# Reviewing a minibinder against a Chitinophaga TonB-like protein

A leucine on one strand of the target, a TonB-like protein from Chitinophaga, lay where two helices of a 71-residue starting minibinder met its surface.

Target sequence: MKGYIFLIFFACLFSNRLSAQSNESYKQEFDSLTKKVVHNINFSRELREECKSSSISFIISFNKKGKKKDIIFSKNFPVDLKNDIINKVWVFESIKWERFFPVVKNNSYYSILIPVVYYFDVDCMEKIRSEEFANIINDGLTFDSYPLNHLFLLKPLIIRIGKPIR

Starting binder: DDDDDDLEEFKKKAREALEELKSDPNPQFPFLKDFDDDDDDDEEEMDILLIAAMMLAAREKFGNNLKFVAQ

A model of the two together, with the target as the first chain:
């Protein structure tokens, strides 16, 4: 009885061949993006309060030629990091966003939502209440305004913060 | 311990978020298939759970305005 369920999954693999290729391509492109972004932008520049997880986000809008139209930051986004991103917008203009979101080729503009989660190791996470996790995440997604159309979610960047020395 | 209960409550909610995202008939997040919720690496599990929680929260907050995958 369970065996025919696995045969059904094999039949579904025919329909998932393109999905599997897209997933592998997305993973490779995301790893490449991550290396380029964290090499040029220091998300760990400021020491965080020990064992205090947080999240932030920003939205970059592009024209059809991939040039930046706008950058919008979530509330309480650190000023020094905001300035670093603004000064290094070329990093995000150099990314081929159609490899993540093929439909952007059809749009006169598009926007990429880039979430960033700062998290400490498991020992620190034990000190955080479950309601505090929800607040951390929701605060990182709070904007005064955001694009109403063509907003695409990038896989969140995870920044692990260890002890500040070393 | 009380602190352990709070972390396990977060993990439970985040696993529910992960399963909701994986069950979408239109696979919006194909990279989530690479993550196994019974992984033996605590750091990798936490990364997966934080990603799932953030992505579900984004879907809830932005609704129809947010696209996860092409189309």
């Amino acid at each position: 009885m369970k065996g025919y369920i696995f045969l059904i999954f094999f039949a579904c693999l025919f329909s998932n061949r393109l999905s599997a290729q897209s997933n592998e391509s997305y993973k490779q492109e995301f790893d490449s993006l991550t290396k380029k972004v964290v090499h040029n932008i220091n998300f760990s520049r400021e020491l965080r309060e020990e064992c205090k997880s947080s999240s932030i986000s920003f939205i970059i809008s592009f024209n059809k030629k991939g040039k930046k139209k706008d950058i919008i930051f979530s509330k309480n986004f650190p000023v020094d990091l905001k300035n670093d991103i603004i000064n290094k917008v070329w990093v995000f203009e150099s990314i081929k966003w159609e490899r993540f979101f093929p439909v952007v080729k059809n749009n006169s503009y598009y926007s990429i939502l880039i979430p960033v989660v700062y998290y400490f190791d498991v020992d620190c996470m034990e000190k955080i209440r479950s309601e505090e996790f929800a607040n951390i995440i929701n605060d990182g997604l709070t904007f005064d305004s955001y694009p109403l159309n063509h907003l695409f979610l990038l896989k969140p960047l995870i920044i692990r913060i260890g002890k500040p020395i070393r | 311990d009380d602190d352990d209960d709070d972390l396990e409550e977060f993990k439970k909610k985040a696993r529910e978020a992960l399963e909701e995202l994986k069950s979408d008939p239109n696979p919006q997040f194909p990279f989530l298939k690479d993550f196994d919720d019974d992984d033996d690496d605590d750091e990798e599990e936490m990364d997966i759970l934080l990603i799932a929680a953030m992505m579900l929260a984004a879907r809830e907050k932005f609704g129809n305005n947010l696209k996860f995958v092409a189309q």

That leucine, target Leu153, touched binder helices 2 and 3, while helix 1 rested near target Glu126 and Phe133. All structures and binding changes here were computed, not measured. Each step made its swaps in the parent sequence, the best design up to that point, and was judged against it.

## Step 1: M46F and K67F

Together, M46F and K67F left predicted binding about the same. In helix 3, Phe46 kept methionine's contact with target Tyr119 and also reached Met125 and Phe133. Phe67, like the lysine, touched target Phe152 and made backbone hydrogen bonds to Leu151 and Leu153, bonds that need no particular side chain. Neither swap was kept.

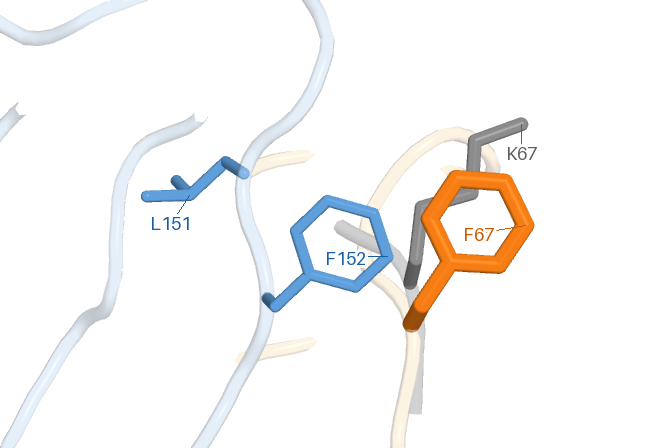
K67F is shown beside target Leu151 and Phe152, with the old side chain gray, the new one orange and target residues blue. The close-ups each come from a single predicted structure, whose polar contacts are dashed; only those that persist from model to model count as bonds in the text.

## Step 2: D4E and E44Q

The predicted effect of D4E with E44Q was neutral. Binder loop residue Asp4 had sat near the like charge of target Glu126, whereas Glu4 found no lasting partner. In helix 3, Gln44 grazed target Arg160, where glutamate had made no steady contact. Any relief of repulsion apparently counted for little, and the parent sequence stood.

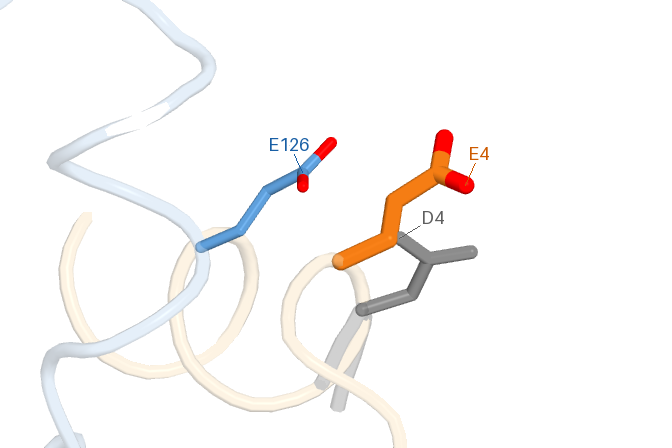
D4E is shown with target Glu126.

## Step 3: D4E and D6Q

Pairing D4E with D6Q made no appreciable difference to predicted binding. Glu4 again stayed clear of target Glu126, and Gln6 in helix 1 lay against target Arg129 as aspartate had. That contact seemed not to need a negative charge. Both swaps were dropped.

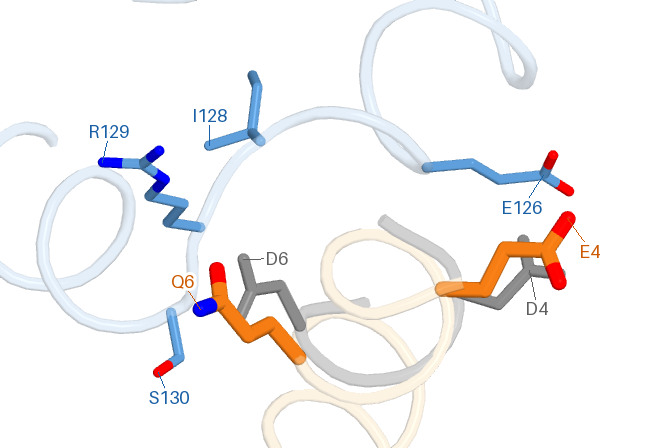
D6Q and D4E appear with target Glu126, Ile128, Arg129 and Ser130.

## Step 4: E9H and F31Q

With E9H and F31Q, predicted binding was essentially unchanged. His9 preserved helix 1's contact with target Ser130. In helix 2, Phe31 had touched target Tyr26 and Lys155, but glutamine held only Tyr26. Losing the ring was tolerated in this pairing, though neither swap was adopted.

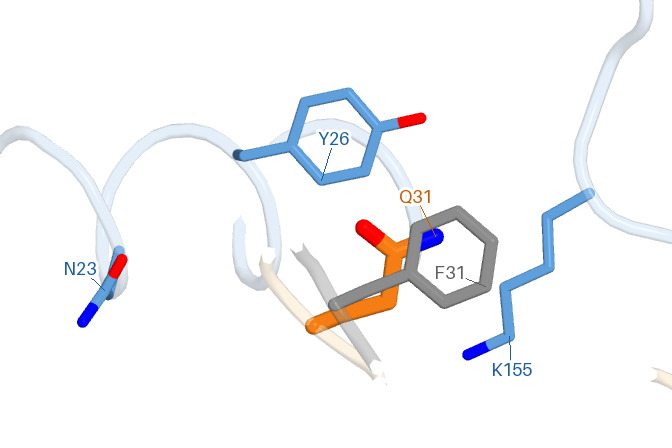
F31Q is drawn with target Asn23, Tyr26 and Lys155.

## Step 5: D47N and F62M

D47N and F62M, both in helix 3, had a neutral predicted effect. Asn47 gave up the salt bridge to target Arg160. Met62 retained target Leu113, Phe143 and Tyr146 but lost Leu141, suggesting that a flexible hydrophobic side chain could largely stand in for the ring. The parent sequence was retained.

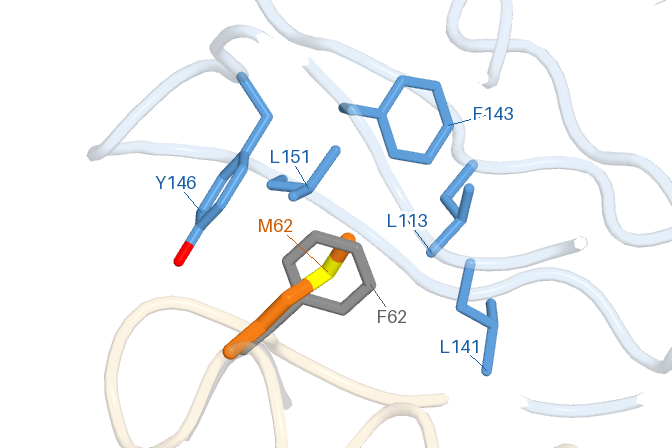
F62M is shown among target Leu113, Leu141, Phe143, Tyr146 and Leu151.

## Step 6: F35Y and I51T

F35Y with I51T was predicted to strengthen binding, and both were carried forward. Binder loop residue 35 lost its contact with target Lys155. In helix 3, Ile51 had touched target Lys155, Pro156 and Ile158, while threonine met only Pro156. A smaller, more polar residue may have suited the lysine's neighborhood, but the contacts did not explain the gain.

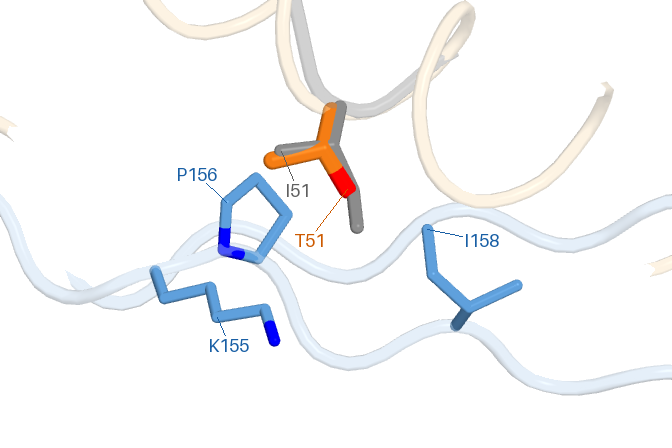
I51T appears beside target Lys155, Pro156 and Ile158.

## Step 7: D6G and P30A

The predicted effect of D6G and P30A was positive, so both entered the parent sequence. Asp6 had rested against target Arg129 and Ser130; glycine only skimmed that region. Ala30 in helix 2 brushed target Asn23, as proline had. Binder Met54 gained target Ser55 and Val117, so the benefit may have come from a shift in how the binder sat.

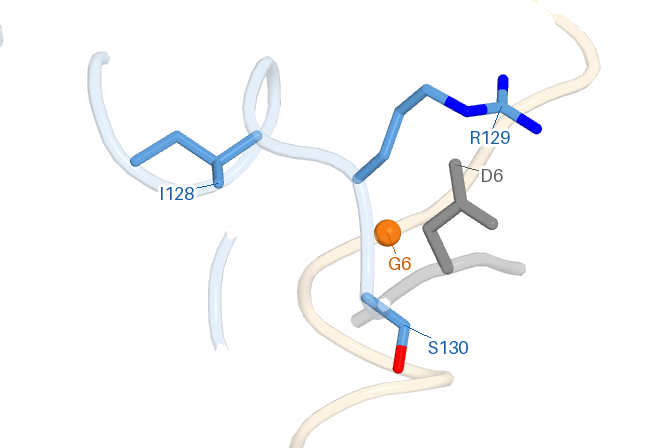
D6G is shown near target Ile128, Arg129 and Ser130.

## Step 8: E9G, N65Q and V69A

Combining E9G, N65Q and V69A was predicted to strengthen binding. Gly9 lost glutamate's contact with target Ser130. Near the end of helix 3, the longer Gln65 extended beyond target Leu148 to Tyr146 and Leu151. Ala69 settled against target His150, Leu151 and Phe152, where valine had lacked a steady partner. A closer fit at this end was plausible, though no swap was isolated. All three were kept.

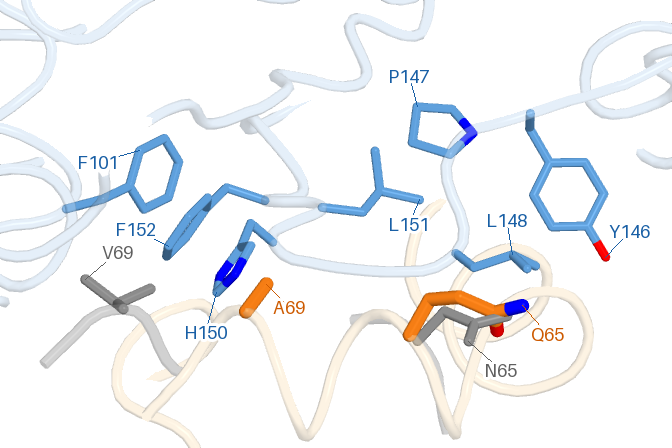
N65Q and V69A are drawn with target residues including Tyr146, Leu148, His150, Leu151 and Phe152.

## Step 9: L7V, P27L and F31A

L7V, P27L and F31A together were predicted to weaken binding and were discarded. In helix 1, the shorter Val7 kept target Glu126 and Phe133 but lost Met125. Binder position 27 stayed off the interface. Ala31 lost target Tyr26 and a backbone hydrogen bond to Asn23, and binder Gln28 and Phe29 let go of target Leu153. Both helices may have loosened.

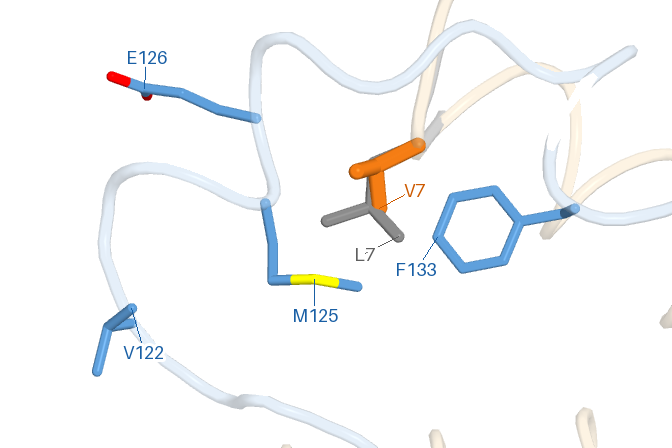
L7V appears with target Val122, Met125, Glu126 and Phe133.

## Step 10: A53S and F68T

For A53S with F68T, the predicted effect was positive, and both helix 3 swaps were adopted. Ser53 grazed target Ile137 just as alanine had. Thr68 lightly met target His150, whereas Phe68 had no lasting contact in the parent sequence. Binder Leu50 gained target Ile158 and binder Leu66 gained target Phe152, hinting at an indirect benefit.

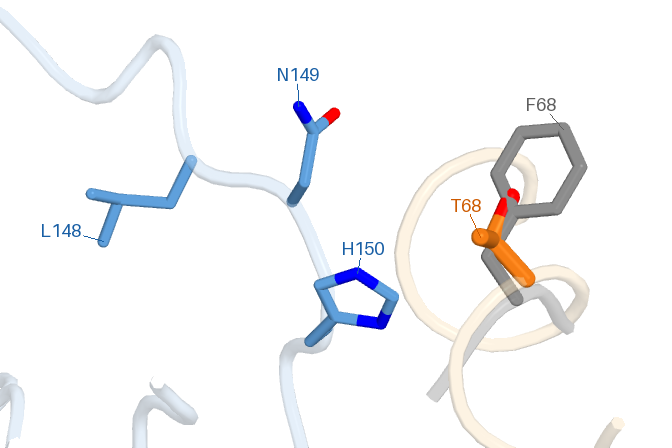
F68T is shown beside target Leu148, Asn149 and His150.

## Step 11: F31L, Y35I and A58L

F31L, Y35I and A58L were predicted to weaken binding sharply, and none was kept. Leu31 preserved the contacts with target Tyr26 and Lys155, while Ile35 lost tyrosine's contact with target Lys27. In helix 3, Ala58 had already lain against target Leu141 and Leu153; leucine added Leu113 and Pro115. Its bulk may have disturbed a snug fit, since binder Phe29 lost target Leu153, but the other swaps could have contributed.

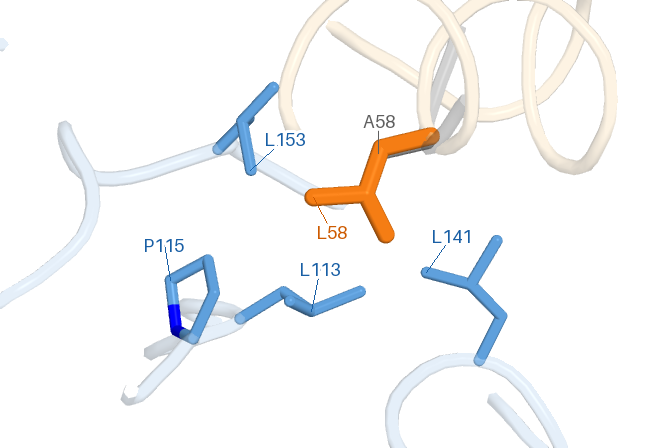
A58L is drawn among target Leu113, Pro115, Leu141 and Leu153.

## Step 12: D34Y and A69F

D34Y with A69F had a negative predicted effect, leaving the parent sequence in place. Tyr34 in helix 2 removed a like charge near target Glu24 but lost Lys27. Phe69 held target Phe152 and lost His150, perhaps because a ring could not sit as close as a methyl group.

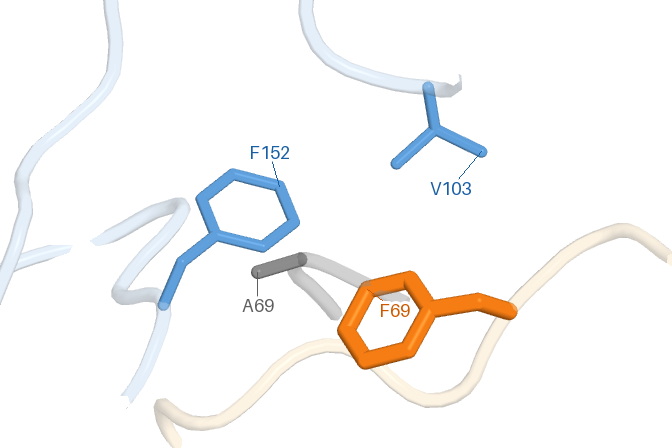
A69F is shown with target Val103 and Phe152, the old binder overlaid on the new pose.

## Step 13: L7R and T51L

The predicted effect of L7R and T51L was strongly negative, and both were set aside. Arg7 formed a salt bridge with target Glu126 but abandoned Phe133. Leu51 touched target Lys155 and Pro156, as threonine had. The charge pair may have been poor compensation for lost hydrophobic contact, or leucine's shape may have fitted poorly at position 51.

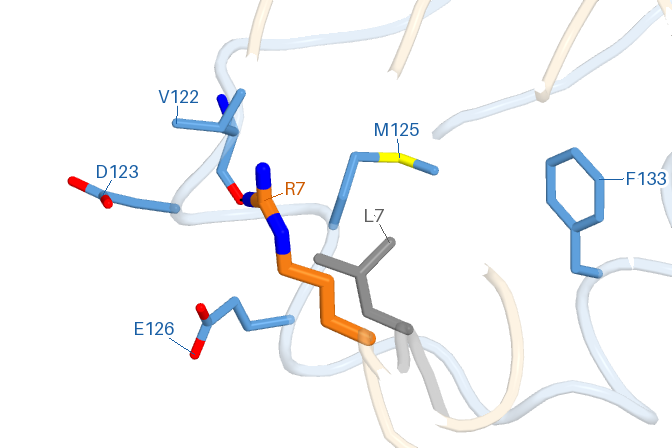
L7R appears with target Val122, Asp123, Met125, Glu126 and Phe133.

## Step 14: K61R and F62P

K61R plus F62P was predicted to weaken binding. Arg61 kept lysine's hydrogen bond to the backbone of target Leu141 but lost the one to Thr142. Pro62 vacated the target's hydrophobic cluster around Phe143 and Tyr146. Unlike the methionine tried earlier, proline is short and lacks a backbone NH, so it may also have distorted helix 3. Neither swap survived.

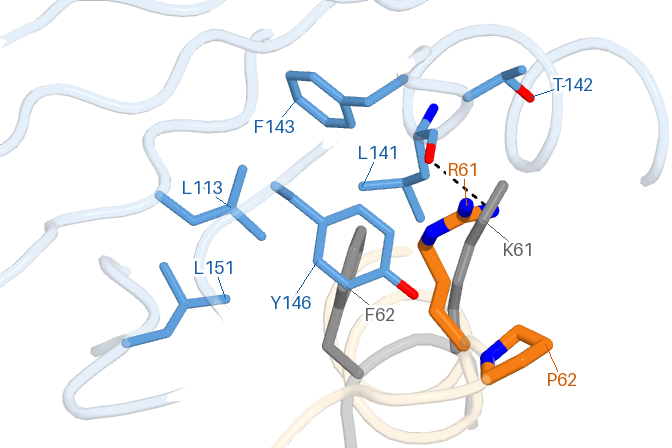
K61R and F62P are drawn with target Leu113, Leu141, Thr142, Phe143, Tyr146 and Leu151.

## Step 15: R59K and N64P

With R59K and N64P, the predicted effect was negative, and the pair was dropped. Neither binder position touched the target steadily before or after, so direct contacts offered no explanation. Proline within helix 3 may have disturbed the backbone supporting nearby interface residues.

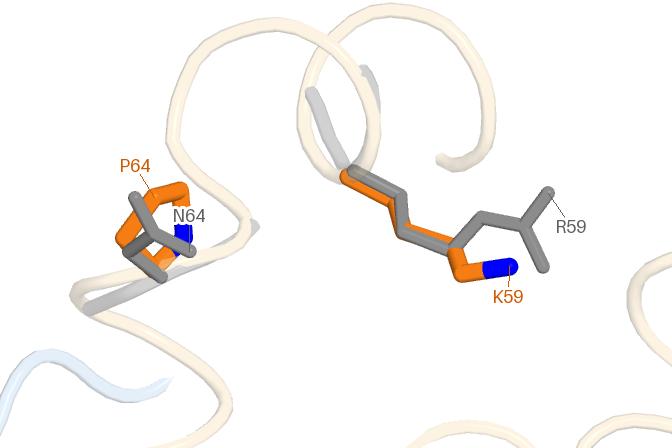
R59K and N64P are shown with no target residue near enough to draw.

## Step 16: L50Y, T51E and M55Q

L50Y, T51E and M55Q were predicted to weaken binding greatly and were rejected. Tyr50 traded target Ile158 for Met125 and Phe133. Glu51 stayed beside target Lys155 and Pro156 without forming a salt bridge. Gln55 kept target Leu153 but lost Lys155 and Pro156. The more polar helix face probably matched this largely hydrophobic surface poorly.

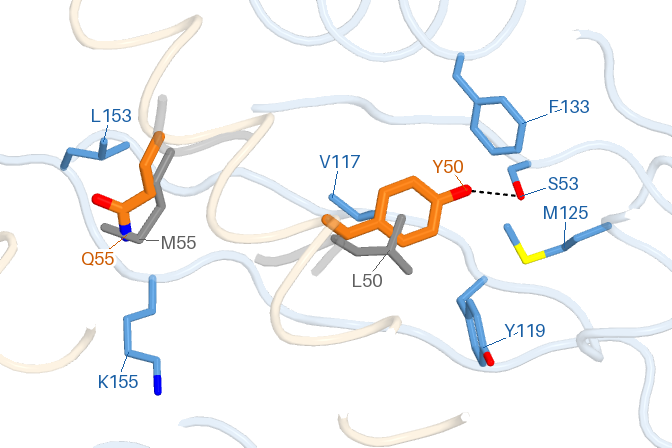
L50Y and M55Q appear with target residues including Val117, Tyr119, Met125, Phe133, Leu153 and Lys155.

## The accumulated swaps

The best design came from step 10 and carried D6G, E9G, P30A, F35Y, I51T, A53S, N65Q, F68T and V69A. It was predicted to bind far more strongly than the starting binder, with a confidently modelled interface.

Final binder: DDDDDGLEGFKKKAREALEELKSDPNPQFAFLKDYDDDDDDDEEEMDILLTASMMLAAREKFGNQLKTAAQ

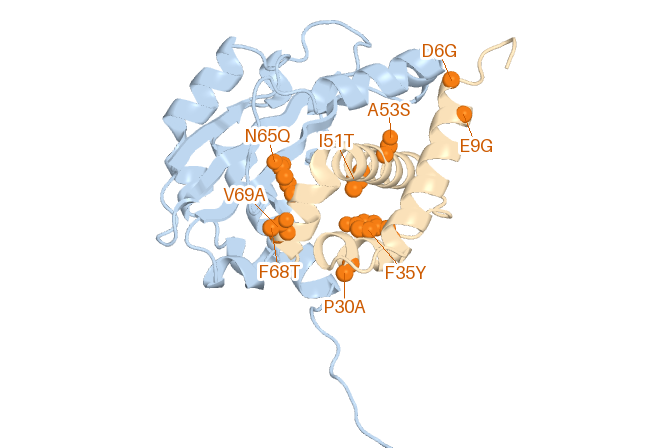
The whole final complex shows the target in pale blue and the binder in pale orange, with changed side chains as orange spheres.

## What this target wants

The predictions favored a hydrophobic face on helix 3. Binder Leu50, Met54, Met55, Ala58, Phe62 and Leu66 covered the target from Tyr119 and Pro156 across Leu141 and Leu153 to Tyr146. Binder Leu7 against target Phe133, and binder Phe31 against target Tyr26, flanked that face. Binder Lys61 supplied hydrogen bonds, and Glu43 and Asp47 paired with target Arg160, although Asp47's charge appeared dispensable.

Because swaps came in groups, individual preferences remained inferences. The favored designs had alanine at binder positions 58 and 69, threonine at 51, glutamine at 65 and sizeable hydrophobic side chains at 7 and 62. The predictions went against combinations that added bulk at 58 or 69, shortened or charged position 7, cut position 31 to alanine, made positions 50 and 55 more polar, or put proline in helix 3.